# Side-chain preferences of a minibinder against the response regulator UvrY

## The covered surface

The binder covers a surface of loops and adjoining helices on the response regulator UvrY from an unclassified Variovorax, whose sequence here may represent a single domain. Exposed aromatic side chains lie among charged ones, including several arginines.

Target sequence: MTTPDLRPGPRLRVVLVEDDPALSARFAQLLRALDGAELAFTASTDADASAWLDAHPHGWDLALIDVFLASGHGFRVLRHCQHRAPGQKVVMMSNYDRDPMRQRALDAGADAFFEKATQLEELIAFCVAHRR

Starting minibinder, 72 residues: PSEKEKLQILIEELKKELKEAIKEARKMKDKEKVKQAFSYMNMLLDALEEAGDKEGYEKYKKYRAKIKKELQ

This is the structural model for those sequences.
């Protein structure tokens, strides 16, 4: 049984901050495969992400933020998430394999950190578990 | 540690990470390593500005311009 769940209920609203268009498209595809999740906003710069988050303090459930951005960095965006509601989660991501940015992200208040090149499936599993 | 002490520790760690990231960007000539280096540079500039270190800020701002010409 896969009794269809016909709930029109709230979808997990995801904000993606990622400046690689191919990876952004891949995230969008993977999120569409998650029944009950959607991209609320996608930004390629920290400034655009921060402006949207400031304008929509309750319009999102999960923020996926690349630490390393061509024109800035993800810690600027994380700062704009400091006063989020308890149900709003922030995940920092990078291709960087050194641990210093991982611990720094967690110390700065991120809920999790994933290496996006090798842990994409674990990131998706985190999204699914968060829906609980 | 105080918030001021935490900021100084961060600045020193960012200088270390920036130095390594630039070294790797020069060595590997990889777009992703160049992006990493500039993200560290911008993190450092933000921390220096927050600390009120005007001399440090201007030094690294000029260094960013130099590295941008070299690596881009």
């Amino acid at each position: 049984m896969t009794t269809p769940d016909l709930r029109p209920g709230p979808r997990l609203r995801v904000v993606l901050v990622e400046d690689d268009p191919a990876l952004s498209a891949r995230f969008a595809q993977l999120l569409r495969a998650l029944d009950g999740a959607e991209l609320a906003f996608t930004a390629s710069t920290d400034a655009d992400a921060s402006a949207w988050l400031d304008a929509h303090p309750h319009g999102w459930d999960l923020a996926l933020i690349d630490v390393f951005l061509a024109s800035g960095h993800g810690f600027r965006v994380l700062r704009h998430c400091q006063h989020r509601a308890p149900g709003q989660k922030v995940v920092m991501m990078s291709n960087y394999d050194r641990d210093p940015m991982r611990q720094r992200a967690l110390d700065a208040g991120a809920d999790a950190f994933f290496e996006k090149a090798t842990q994409l499936e674990e990131l998706i599993a985190f999204c699914v578990a968060h829906r609980r | 540690p105080s918030e001021k002490e935490k900021l100084q520790i961060l600045i020193e760690e960012l200088k270390k990470e920036l130095k390594e990231a630039i070294k790797e960007a020069r060595k590997m000539k990889d777009k992703e390593k160049v992006k990493q280096a500039f993200s560290y540079m911008n993190m450092l500039l933000d921390a220096l500005e927050e600390a009120g270190d005007k001399e440090g800020y201007e030094k690294y701002k000029k260094y960013r311009a130099k590295i941008k010409k070299e690596l881009q």

The binder's second helix lies along the target loop from Val67 to His73, while its first helix passes Arg98 and Arg104. All structures and binding outcomes here are computed predictions, with no experimental measurement behind them. Substitutions always refer to the binder, and each variant is compared with the parent sequence, the best design up to that point.

## The two contacting helices

E13Y replaces a first-helix glutamate that has no steady contact with the target. Predicted binding is weaker. The model cannot place the tyrosine variant with confidence, and the contacts offer no explanation for the loss.

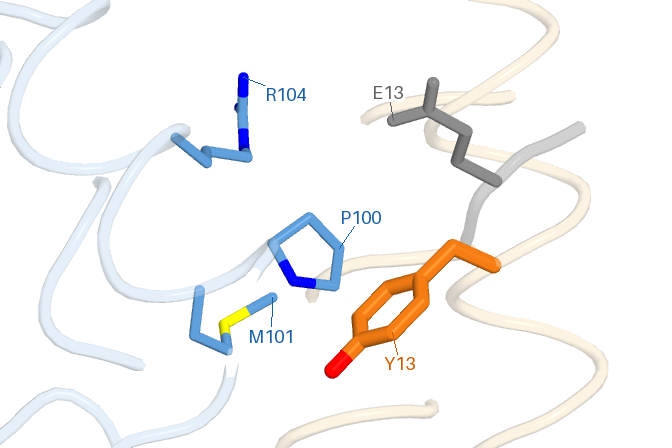
E13Y near target Pro100, Met101 and Arg104, with the old side chain gray, the new one orange and target residues blue. Dashes in these pictures mark polar contacts in a single prediction; the text goes by what most predictions agree on, which may be fewer bonds.

Y40I alters a second-helix tyrosine that rests against the target's Phe68 and Met101. The substitution weakens predicted binding. Isoleucine still reaches Phe68 but no longer Met101, which suggests that a short, branched side chain cannot span this hydrophobic patch as a ring does.

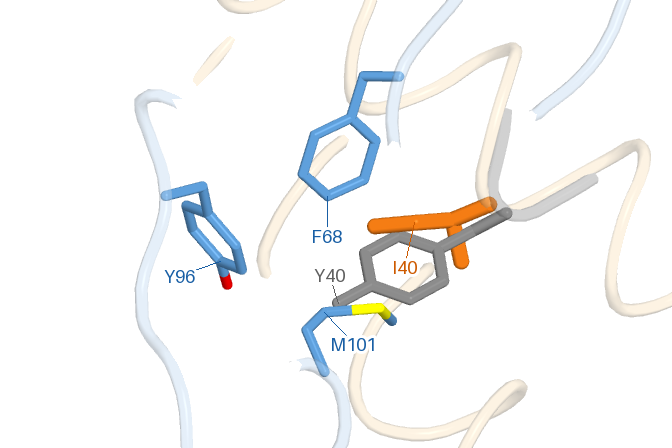
Y40I with target residues Phe68, Tyr96 and Met101.

N42E, on the same helix, changes an asparagine that only grazes target Ser71, Gly72, His73 and Arg76. Predicted binding is stronger, and the variant becomes the parent sequence. Glu42 forms a salt bridge with Arg76, and the binder's Glu20 gains one with Arg98. Negative charge beside Arg76 is the likely benefit.

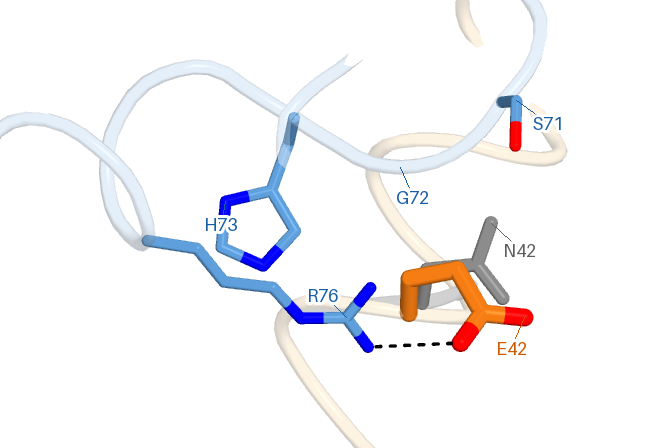
N42E beside Ser71, Gly72, His73 and Arg76 of the target.

## The second helix along the target loop

K35L removes a lysine that pairs with the target's Asp19 and lies against Phe68, Leu69 and Ala70. The result is weaker predicted binding. Leucine preserves the packing, but the Asp19 salt bridge disappears, as does the one between binder Glu20 and Arg98. Hydrophobic contact alone apparently cannot replace the lysine's charge.

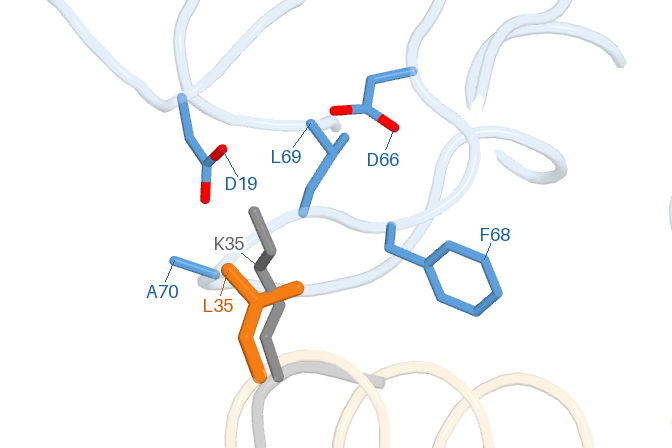
K35L with target Asp19, Asp66, Phe68, Leu69 and Ala70.

D46Y replaces an aspartate that hydrogen-bonds to target His73 and forms a salt bridge with Arg76. Predicted binding is far weaker, and no reliable arrangement of the complex emerges. A neutral, bulky ring is presumably a poor substitute for a compact acid at this basic site.

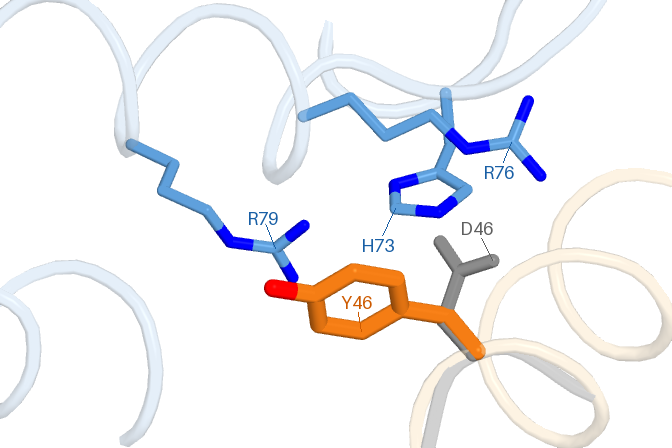
The D46Y variant laid onto the earlier design's pose, with target His73, Arg76 and Arg79.

In S39I, the affected serine touches the target's Phe68 and hydrogen-bonds to the backbone of Leu69 and Gly72. This variant is predicted to bind much more weakly, and its position on the target is uncertain. Isoleucine has no hydroxyl to offer the backbone and probably crowds the loop.

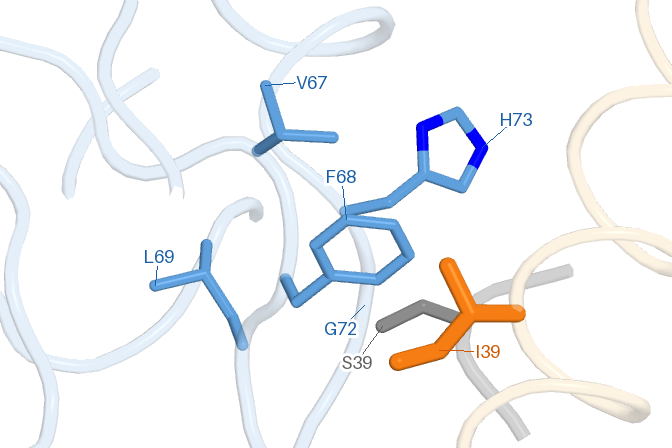
S39I among target residues Val67, Phe68, Leu69, Gly72 and His73.

K35E reverses the charge of the lysine that engages target Asp19 and the Phe68 to Ala70 stretch. Predicted binding weakens. Glutamate retains packing only with Ala70 and sits close to Asp19, where repulsion likely replaces attraction. The binder's Glu20 again loses Arg98.

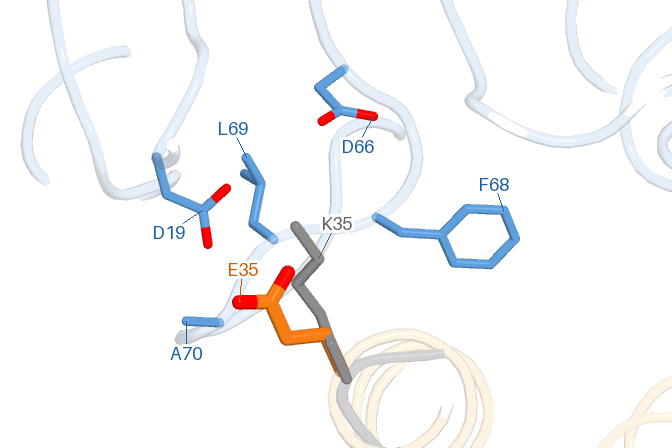
K35E with Asp19, Asp66, Phe68, Leu69 and Ala70 of the target.

## The flanks of the interface

L10E exchanges a first-helix leucine that leans on the target's Arg104. Predicted binding strengthens, and the substitution is carried forward. Glu10 itself makes no steady contact. Instead, binder Glu17 switches from Arg98 to Arg104, Glu20 releases Arg98, and Met43 leaves Phe68. These mixed changes do not clearly explain the gain, although added negative charge may suit the arginine-bearing flank.

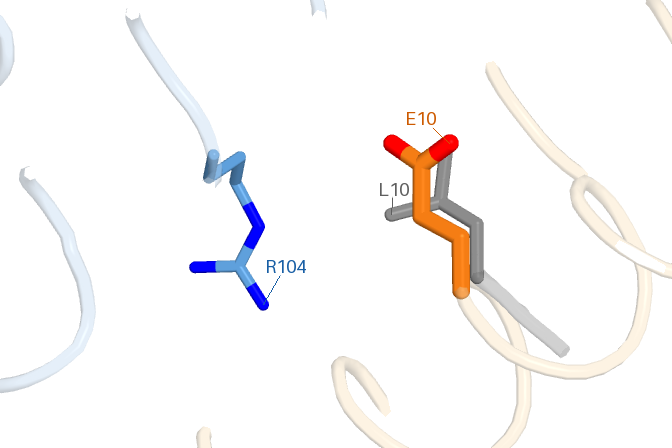
L10E beside the target's Arg104.

E49K reverses the charge of a second-helix glutamate with no persistent partner on the target. Predicted binding is essentially unchanged, so the parent sequence stays. Lysine finds no partner either, consistent with a position outside the interface.

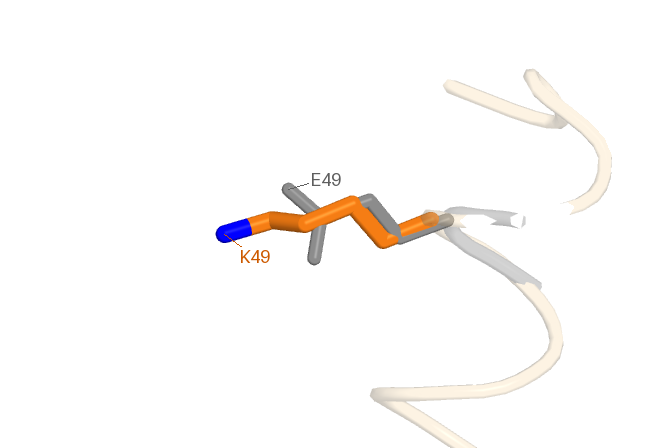
E49K, with no target residue close enough to be drawn.

## The His73 and Phe68 sites

D46Q puts a longer, neutral amide in place of the aspartate that holds target His73 and Arg76. A large drop in predicted binding follows. Glutamine hydrogen-bonds to both residues but cannot form a salt bridge, and the binder also loses the pairings of Glu42 with Arg76 and Glu17 with Arg104. Taken with D46Y, this suggests that hydrogen bonding is insufficient here without negative charge.

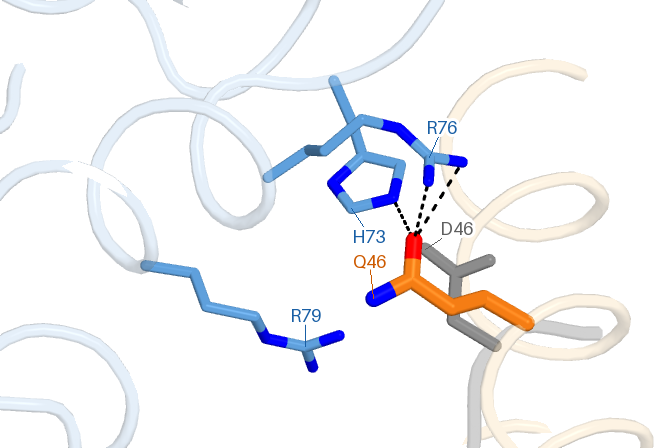
D46Q with target His73, Arg76 and Arg79.

S39T adds a methyl group to the serine that contacts Phe68 and the backbone of Leu69 and Gly72 in the target loop. Predicted binding is weaker. Threonine keeps the Phe68 contact but loses the backbone hydrogen bonds despite having a hydroxyl. Its branch probably prevents the close approach that serine achieves.

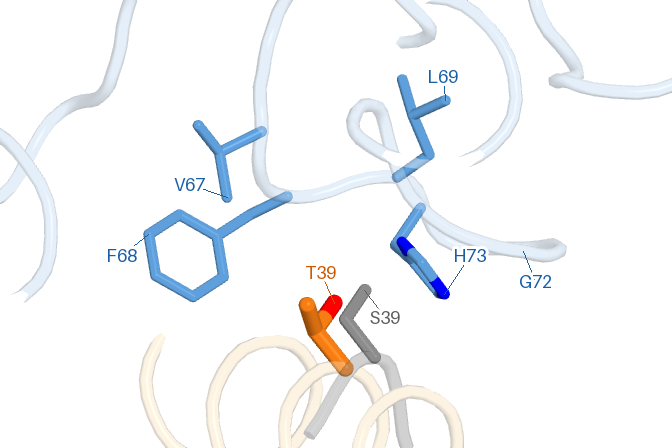
S39T with Val67, Phe68, Leu69, Gly72 and His73 of the target.

K35A truncates the lysine that pairs with target Asp19 and covers Phe68, Leu69 and Ala70. The model predicts weaker binding. Alanine merely brushes Ala70, so the loss plausibly reflects the removal of both the charge and the long aliphatic stem.

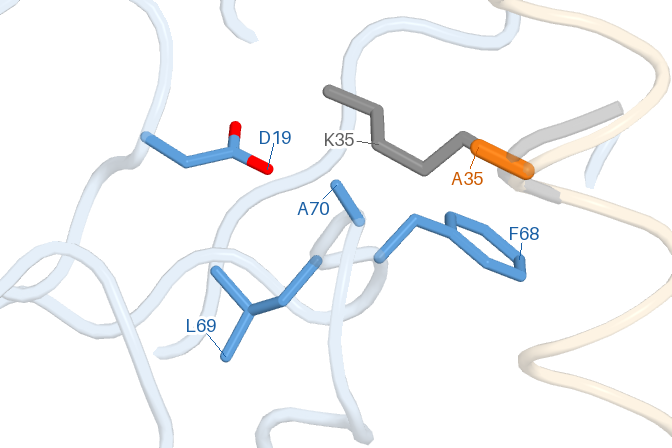
K35A near target Asp19, Phe68, Leu69 and Ala70.

Q36I+S39M changes a glutamine lying against the target's Phe68 together with the serine that touches Phe68 and bonds to the loop backbone. Predicted binding falls sharply, and the complex is not confidently modelled. The two effects cannot be separated, although the earlier results at position 39 make methionine a plausible contributor.

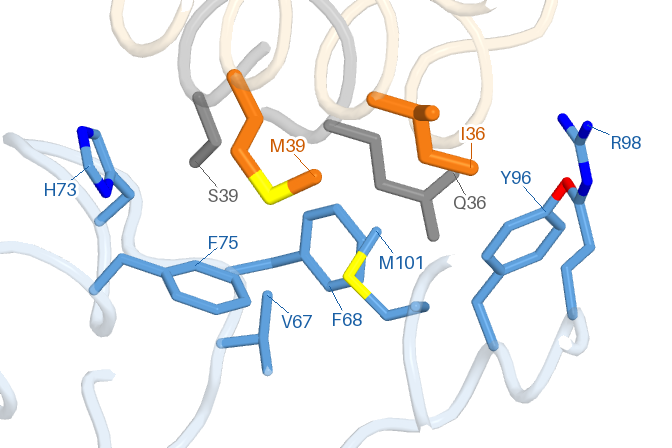
Q36I+S39M with target Val67, Phe68, His73, Phe75, Tyr96, Arg98 and Met101.

E42D shortens the glutamate that forms a salt bridge with target Arg76. Predicted binding stays about the same, and the parent sequence keeps glutamate. Aspartate only skims Gly72, His73 and Arg76, while binder Met43 regains Phe68. Nearby negative charge may therefore matter more than a direct salt bridge, or the recovered packing may compensate.

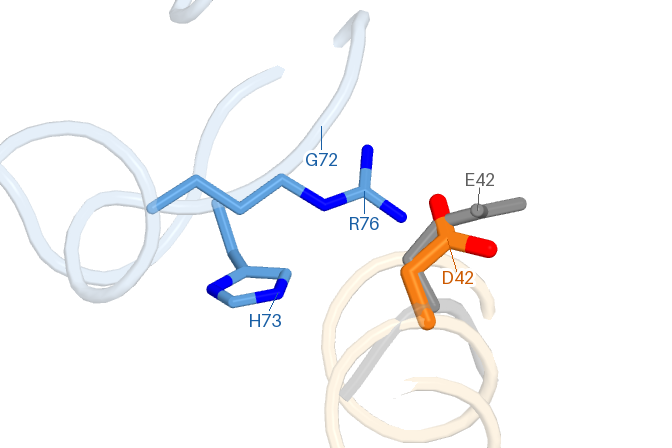
E42D beside Gly72, His73 and Arg76 of the target.

## The aromatic patch and its surroundings

K33R swaps one basic residue for another at a second-helix position without lasting target contact. There is no appreciable change in predicted binding, and the substitution is not retained. Arginine likewise engages nothing steadily, as might be expected of a conservative change at the periphery.

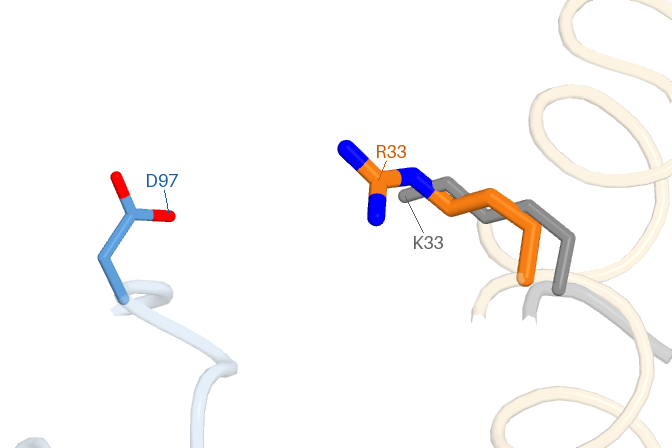
K33R near the target's Asp97.

K35N+Y40W replaces both the lysine that engages target Asp19, Phe68, Leu69 and Ala70 and the tyrosine that lies on Phe68 and Met101. Together they weaken predicted binding. Asn35 retains only Ala70, whereas Trp40 contacts Phe68, Met101 and now Tyr96. Binder Glu17 trades its Arg104 salt bridge for a hydrogen bond to Tyr96. Losing Lys35 could account for the result, so tryptophan's own effect remains unknown.

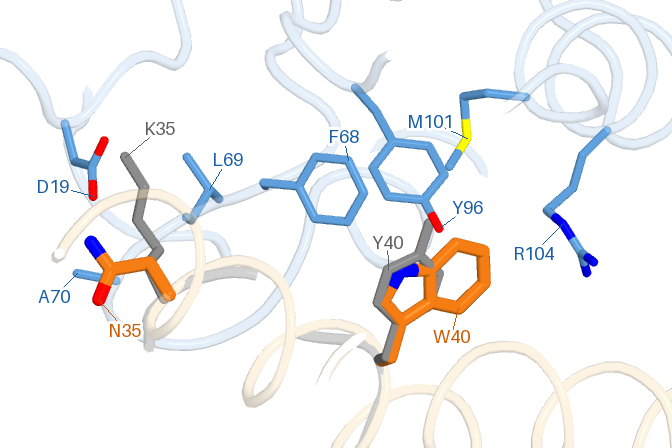
K35N+Y40W with target Asp19, Phe68, Leu69, Ala70, Tyr96, Met101 and Arg104.

Y40F removes just the hydroxyl from the tyrosine resting on target Phe68 and Met101. Predicted binding is stronger, making this variant the parent sequence. Phenylalanine keeps both contacts and adds Tyr96, while binder Glu10 pairs with Arg104 and Glu20 with Arg98. The ring seems to preserve the reach that isoleucine lacks and to settle better into the hydrophobic patch without a polar tip.

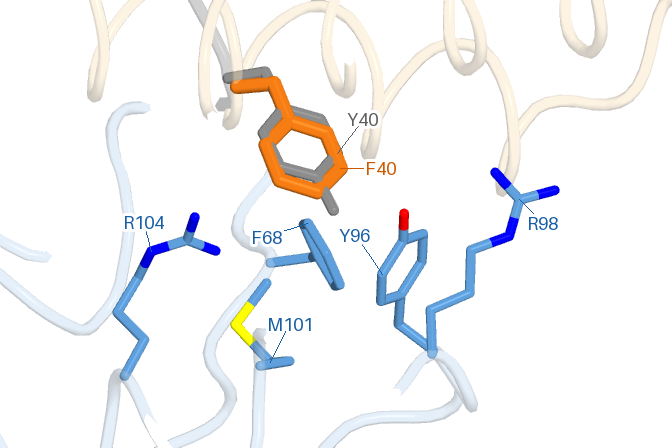
Y40F with Phe68, Tyr96, Arg98, Met101 and Arg104 of the target.

## The arginine-bearing edges

E13Q+K23E alters two first-helix residues: Glu13, which by now forms a salt bridge with target Arg104, and Lys23, which has no steady contact. The pair strengthens predicted binding, and both substitutions enter the parent sequence. Gln13 lies against Pro100, Glu23 has no stable partner, and binder Lys33 comes near the like-charged Arg98. The new packing or the more negative overall charge could be responsible, but neither substitution is tested alone.

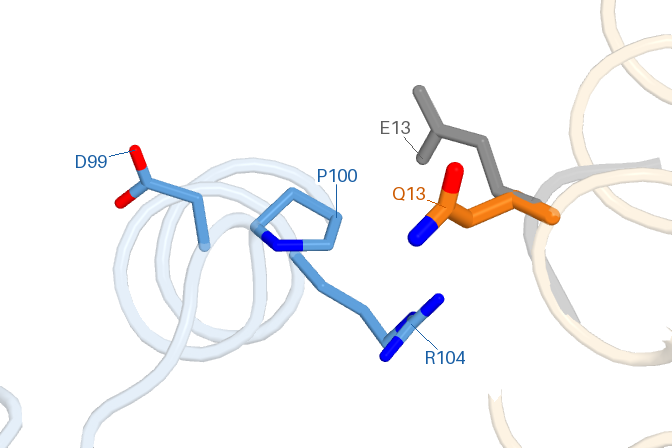
E13Q beside target Asp99, Pro100 and Arg104.

E10M+E42K replaces the glutamates that pair with target Arg104 and Arg76, respectively. Predicted binding is much weaker, so the parent sequence stands. Met10 scarcely reaches Arg104, and Lys42 presses against Gly72, His73 and Arg76, bringing positive charges together. Binder Gln13 loses Pro100, although Met43 recovers Phe68. Lost attraction and new repulsion probably both contribute, in unknown proportions.

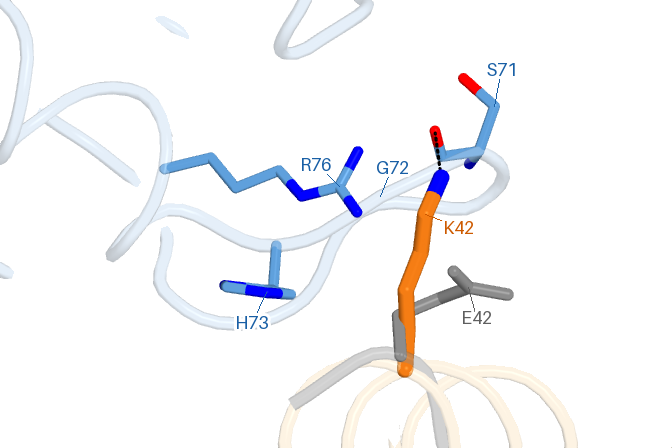
E42K with Ser71, Gly72, His73 and Arg76 of the target.

## The resulting interface

The best design carries L10E+E13Q+K23E+Y40F+N42E. Its predicted binding is far stronger than that of the starting design, and its interface is modelled with confidence.

Final sequence: PSEKEKLQIEIEQLKKELKEAIEEARKMKDKEKVKQAFSFMEMLLDALEEAGDKEGYEKYKKYRAKIKKELQ

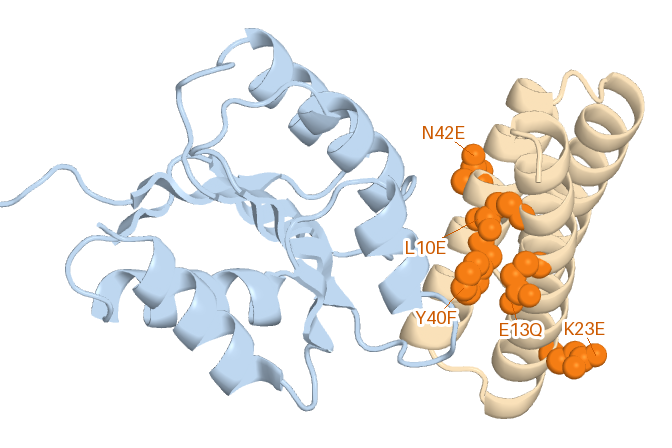
The whole final complex, with the target pale blue, the binder pale orange and side chains that differ from the start as orange spheres.

The predictions favor a second helix that fits closely against the target loop. Position 39 prefers serine, small enough to bring its hydroxyl to the backbone of Leu69 and Gly72. Position 35 prefers lysine, which combines a positive charge for Asp19 with a stem that covers Phe68, Leu69 and Ala70. At position 40, phenylalanine does best, spanning Phe68, Tyr96 and Met101. Binder Gln36 adds contact with Phe68, and Met43 with His73 and Phe75, although neither is varied on its own.

Around this core, the predictions favor acids facing the target's arginines. Asp46 engages His73, Arg76 and Arg79, and position 42 accepts either glutamate or aspartate beside Arg76. On the first helix, Glu10 and Glu17 pair with Arg104, Glu20 and Glu24 pair with Arg98, and Gln13 rests on Pro100. Positions 33 and 49 are indifferent to the substitutions tried.

The changes to avoid, on the same computed evidence, are enlarging Ser39, neutralizing Asp46, removing or reversing the charge of Lys35, trading the ring at position 40 for a short branched chain, placing tyrosine at position 13 and, probably, setting a positive charge against Arg76.